# Design review: a minibinder against an Hpt domain-containing protein

The target is an Hpt domain-containing protein from Ekhidna.

Target sequence: MEKIDFTYLEVLSEDDDEFKNEFIATFEETYLSLVKKMREELEAGDMENLSKSAHQLKPSAKMIHLRCGDTLEELQYDPNKATKEIIEDINAQCEDALKQLKDWQAK

Starting binder: SREEAIAAVTNTINTLYDILDEAFGKLQEVIKLEKELGKSTEELKKKKKETKQIMKKSIKLLPENFEIKKKLEQ

A model of the two together, with the target as the first chain:
Amino acid sequence: MEKIDFTYLEVLSEDDDEFKNEFIATFEETYLSLVKKMREELEAGDMENLSKSAHQLKPSAKMIHLRCGDTLEELQYDPNKATKEIIEDINAQCEDALKQLKDWQAK
Amino acid sequence: SREEAIAAVTNTINTLYDILDEAFGKLQEVIKLEKELGKSTEELKKKKKETKQIMKKSIKLLPENFEIKKKLEQ
């Protein structure tokens, strides 16, 4: 289990007590929504929209320095590389990150 | 129509993601320049503040638009 990087979140939250709650709620809905879309787009062969979905999830992943941030960037520019295994690995990294974010929120 | 409303909120959500991506890139650049210079100039402070505000606004608006879309799809 890799530890996520909180540098940018701490910059964004330093003058806003509610930011942690807002980010975590947005992160959860964003990755769940966009992973679902990428699964559907892969099944449909819709590579143009898969590229857009990967692009849209990328900043959330990169803000906390997930390895899948680089994967999402690759899919943005070359969506034909997408596989079911790659998309499920992205989901697993985001799911684990959500647990770490909730632990960070509690402290 | 309901279908037109769903399309409009979906476009808003997509726009918010694009705004977030662009603003995050700018925030990363500002922080990098501050580190390289060893200080924060007035121009960098202004850009950092503006960029943080854009990012926070987008992060706050996304769940609100997710809820609107869910209600329209029911």

All structures and outcomes here are computed predictions, and none has been confirmed by experiment.

## 1. L27K and K60E

The candidate pairing L27K with K60E scores far below the starting design. Binder L27, on helix 1, originally rests against target L12, and binder K60, on helix 2, against target E22. The candidate cannot be placed reliably on the target. A charge beside L12 may be costly, but the two effects cannot be separated.

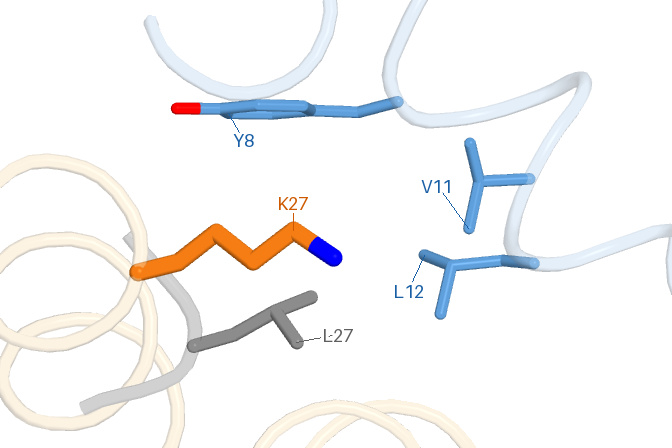
L27K near target Y8, V11 and L12, with the old side chain gray, the new one orange and target residues blue. Each close-up shows one of several predicted models, with close polar atoms joined by dashes; the text goes by what most predictions agree on, which may be fewer bonds.

## 2. L20A and K56F

Together, L20A and K56F are predicted to destabilize the complex severely, leaving no dependable binding arrangement. In the starting design, L20 touches target M63, while K56 lies against target L12 and F19, hydrogen-bonds to the L12 backbone and forms a salt bridge with D15. Alanine has less reach and phenylalanine can make neither polar link, so either could be responsible.

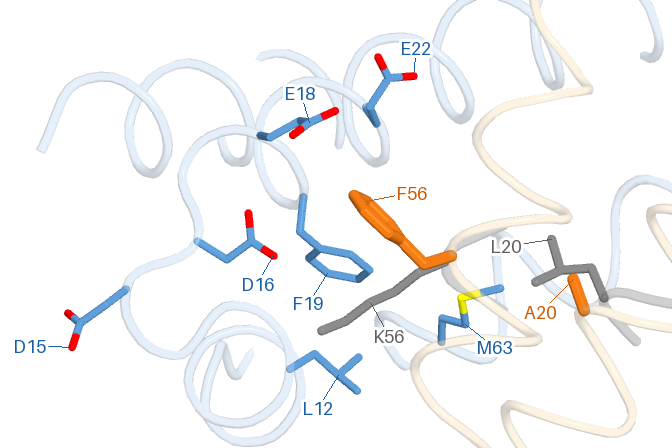
K56F and L20A with target L12, D15, D16, E18, F19, E22 and M63.

## 3. I31G

I31G comes out far behind the starting design in the prediction. Binder I31 leans on target Y8, whereas glycine keeps no consistent contact, and new contacts elsewhere on helix 1 do not compensate. Glycine probably both uncovers the aromatic ring and loosens the helix.

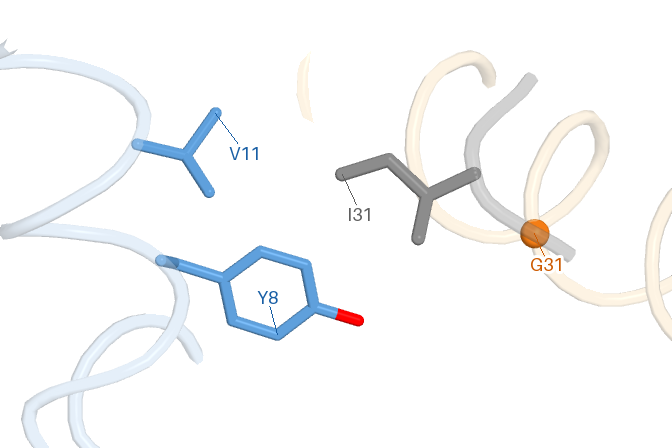
I31G beside target Y8 and V11.

## 4. F24Y

The replacement F24Y is expected to hurt greatly. Both rings meet target Y8, K62 and M63. Elsewhere, binder Y17 loses target L34 and binder L20 loses target M63, although binder D21 gains a salt bridge to target K58. The added hydroxyl may be hard to accommodate in this largely nonpolar spot.

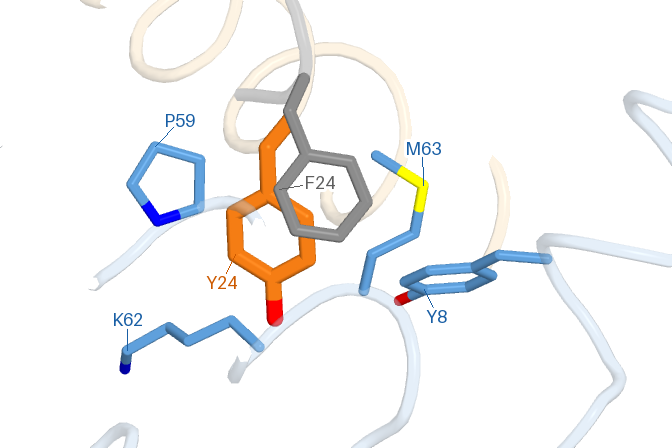
F24Y among target Y8, P59, K62 and M63.

## 5. Y17N and K52M

With Y17N and K52M, the candidate scores far below the starting design, and its position on the target is uncertain. Binder Y17 originally hydrogen-bonds to target T30 and covers T30, L34 and Q56. Binder K52 touches target V11 and L12, bonds to the V11 backbone and pairs with E14. Losing the large ring is a plausible cause, though the paired change leaves this open.

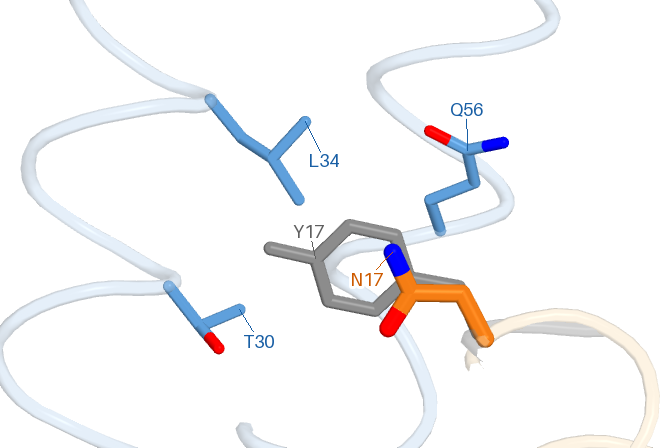
Y17N, overlaid on the earlier design's pose, with target T30, L34 and Q56.

## 6. F66K

F66K comes out ahead in the prediction and gives the best design so far. Binder F66 lies against target E29, and lysine keeps that contact while adding a salt bridge. A flexible, positive side chain probably suits this acidic neighbour better than a nonpolar ring does.

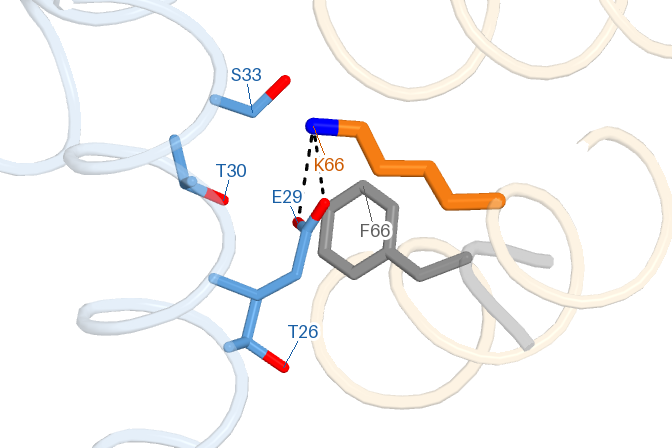
F66K near target T26, E29, T30 and S33.

## 7. F24L

Added to the F66K design, F24L is predicted to be strongly destabilizing and is dropped. Leucine still reaches target Y8, K62 and M63, but binder I59 and P63 stop packing against target T26, while new contacts form with target H55, Y8 and V11. The smaller side chain may shift how this particular binder sits.

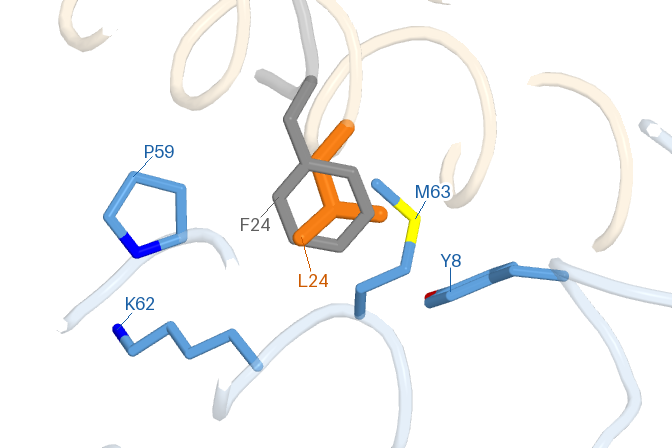
F24L with target Y8, P59, K62 and M63.

## 8. K52A

K52A scores about level with the best design so far and is not kept. Here binder K52 touches target V11 and L12, bonds to the V11 backbone and pairs with D15. Alanine only grazes L12, while binder K48 picks up target V11. The lysine's polar links appear dispensable, perhaps because water competes for them.

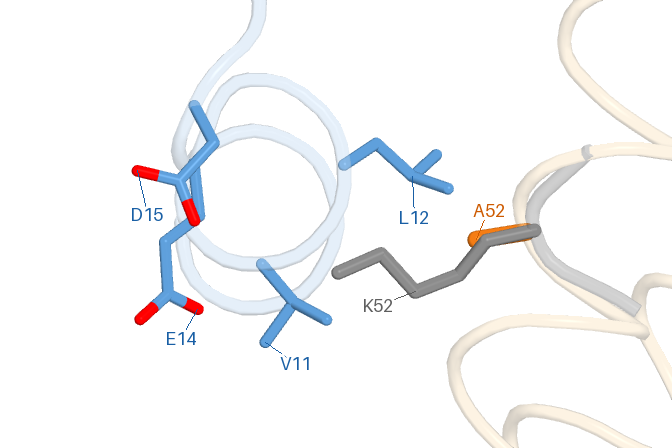
K52A beside target V11, L12, E14 and D15.

## 9. Y17E

Y17E falls far behind the F66K design in the prediction, with no trustworthy placement on the target. It removes the tyrosine that spans target T30, L34 and Q56. Glutamate offers much less nonpolar surface and brings a negative charge near target E29, either of which could explain the loss.

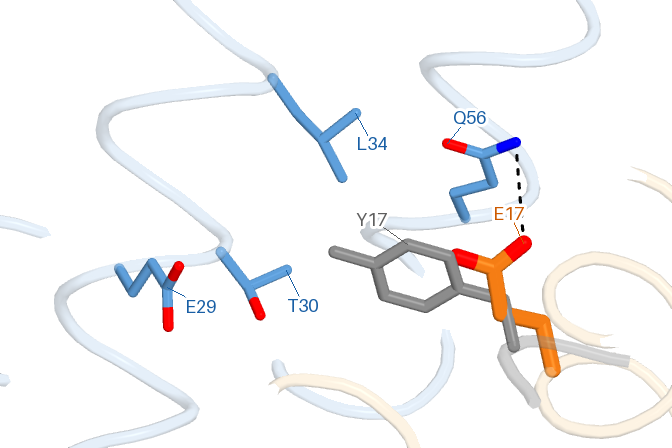
Y17E with target E29, T30, L34 and Q56.

## 10. L27F

L27F is predicted to stabilize the complex and joins F66K in the best design so far. Leucine reaches only target L12, whereas phenylalanine spans Y8, V11 and L12. The broader ring seems to cover this hydrophobic patch more fully, which also fits the poor result of the candidate containing L27K.

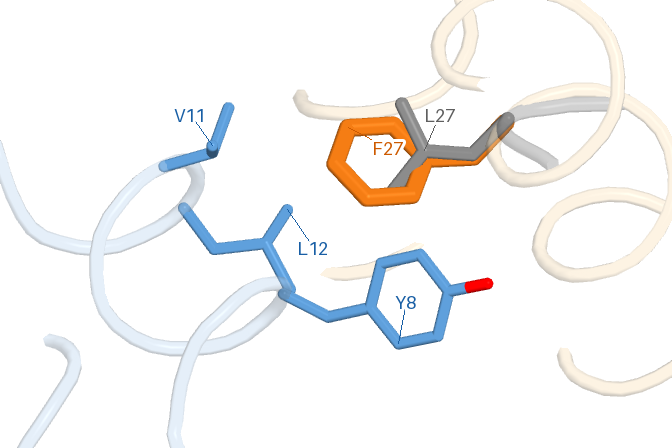
L27F beside target Y8, V11 and L12.

## 11. Q28A

Q28A is expected to make little difference and is not adopted. Binder Q28 both touches target Y8 and hydrogen-bonds to it, while alanine keeps only the touch. That bond may be worth little, or gains elsewhere, including salt bridges to target K58 and D15, may offset it.

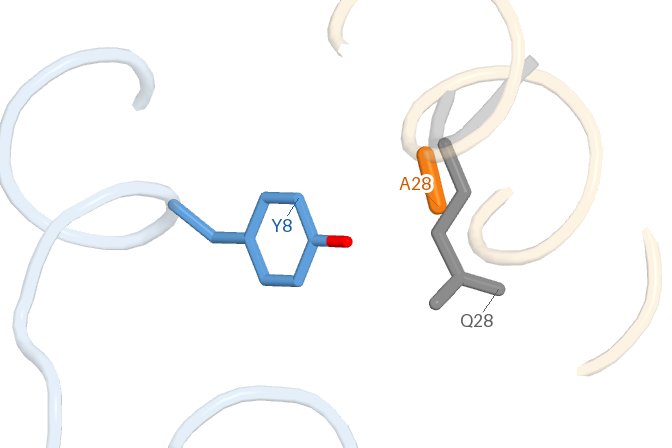
Q28A next to target Y8.

## 12. P63L

The P63L candidate roughly ties with the best design so far, which stays in place. Binder P63 sits against target T26, and leucine meets A25 instead. Binder K66 also gains a hydrogen bond to target S33, but the rearrangement brings no clear predicted benefit.

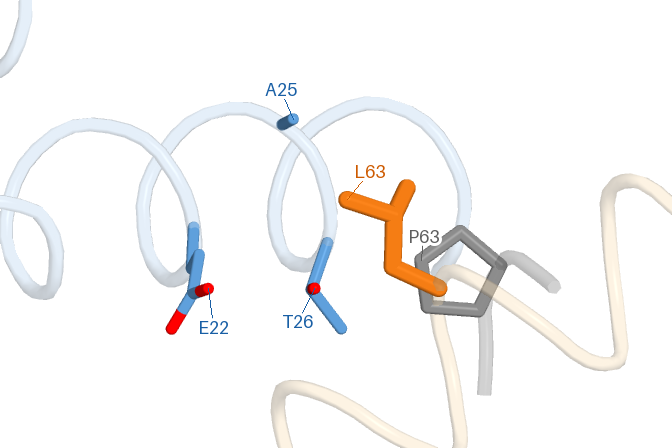
P63L near target E22, A25 and T26.

## 13. K52A and P63L

Combined, K52A and P63L score above the best design so far, and both are carried forward. Binder K52 by now only rests on target L12, which alanine still brushes. Binder L63 covers both target A25 and T26, where proline meets only T26. Binder K66 trades its salt bridge with target E29 for contact with T30 and a hydrogen bond to S33.

Each replacement is neutral alone, although K52A is tested singly only before L27F. Together they may let helix 2 settle more closely, so the credit belongs to the pair.

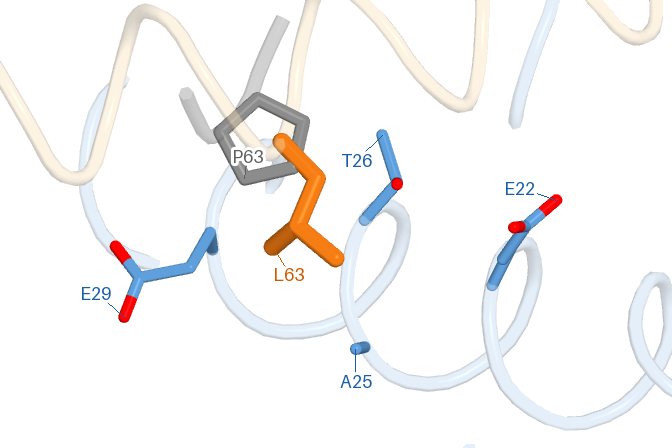
P63L with target E22, A25, T26 and E29.

## 14. M55Q and L62K

M55Q with L62K is expected to hurt badly, and no reliable complex emerges. In the best design so far, binder M55 contacts target L12 and M63, and binder L62 contacts target T26. Both replacements put polar groups where nonpolar side chains pack, a likely cost that cannot be assigned to either alone.

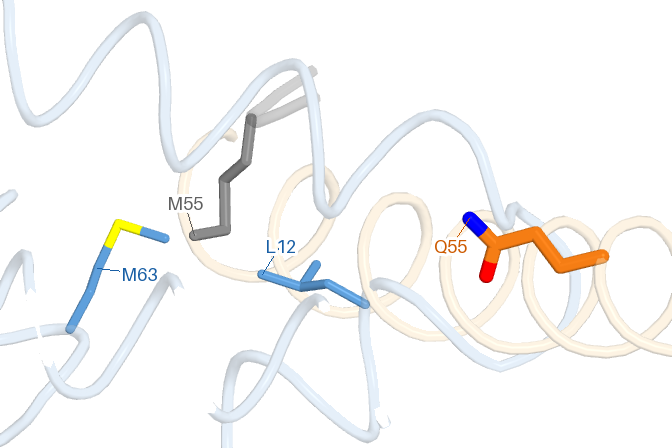
M55Q, overlaid on the earlier design's pose, with target L12 and M63.

## 15. F24A

F24A scores far below the best design so far. Binder F24 nestles among target Y8, P59, K62 and M63, whereas alanine scarcely reaches M63. Binder L63 also loses target T26. Removing the ring probably leaves a gap in the interface.

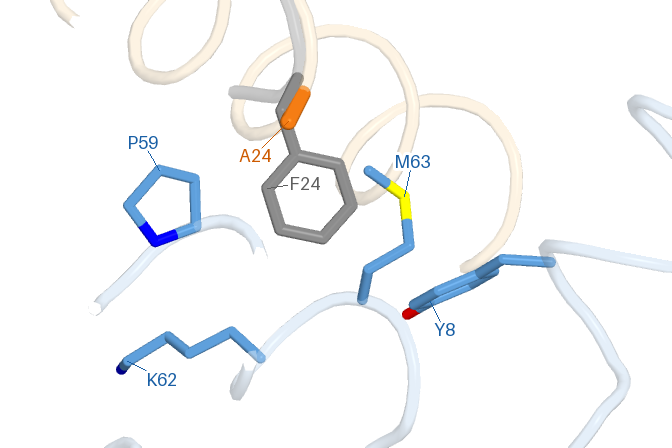
F24A among target Y8, P59, K62 and M63.

## 16. F24L

Made on the design from candidate 13, F24L comes out about even in the prediction and is not retained. Leucine keeps the ring's contacts with target Y8, P59, K62 and M63. Binder F27 and M55 lose target L12, but packing on target T26 survives, unlike in candidate 7. The intervening replacements may make the binder more tolerant of leucine here.

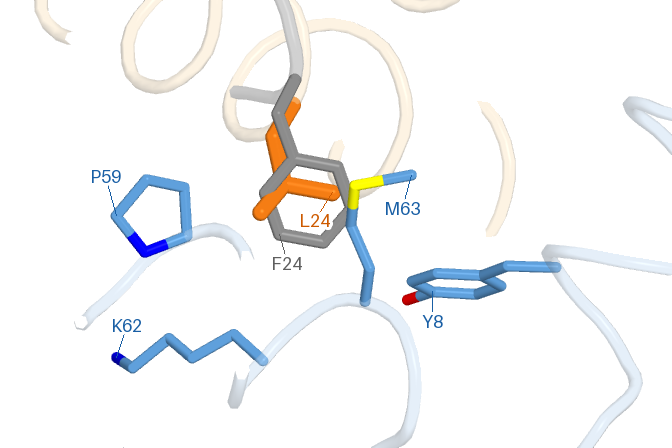
F24L, made on the design from candidate 13, with target Y8, P59, K62 and M63.

## What this target wants from a binder

The best design overall is candidate 13, which carries L27F, K52A, P63L and F66K. It scores far above the start, and its interface is predicted with confidence.

Final binder: SREEAIAAVTNTINTLYDILDEAFGKFQEVIKLEKELGKSTEELKKKKKETAQIMKKSIKLLLENKEIKKKLEQ

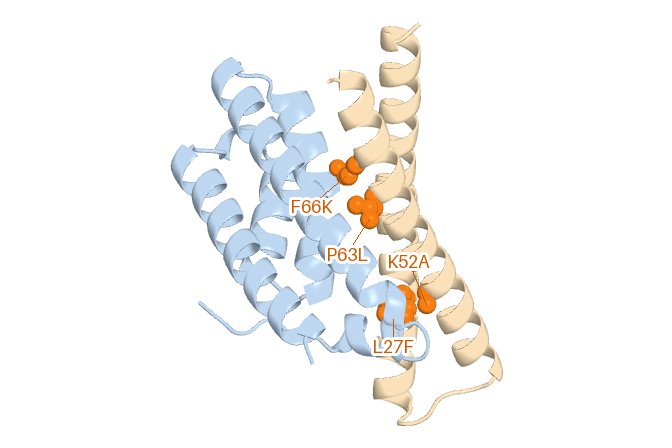
The whole final complex, with the target pale blue, the binder pale orange and side chains that differ from the start as orange spheres.

On helix 1, the predictions favor large, mostly nonpolar side chains: tyrosine at 17 against target T30, L34 and Q56, phenylalanine at 24 among target Y8, P59, K62 and M63, phenylalanine at 27 across target Y8, V11 and L12, and isoleucine at 31 on target Y8.

On helix 2, they favor lysine at 66 near target E29 and S33, and leucine at 63 over target A25 and T26 when paired with alanine at 52. Binder L20, M55, K56, K60 and L62 are sensible to keep, though each is changed only in a pair. Binder I59, against target F19, F23, T26 and M63, looks central but is untested. The polar links of binder Q28 and K52 appear optional.

The predictions argue against glutamate at binder position 17, glycine at 31, and alanine or tyrosine at 24, where leucine is tolerated only in some contexts. Less certainly, they also disfavor polar or charged side chains at binder positions 27, 55 and 62.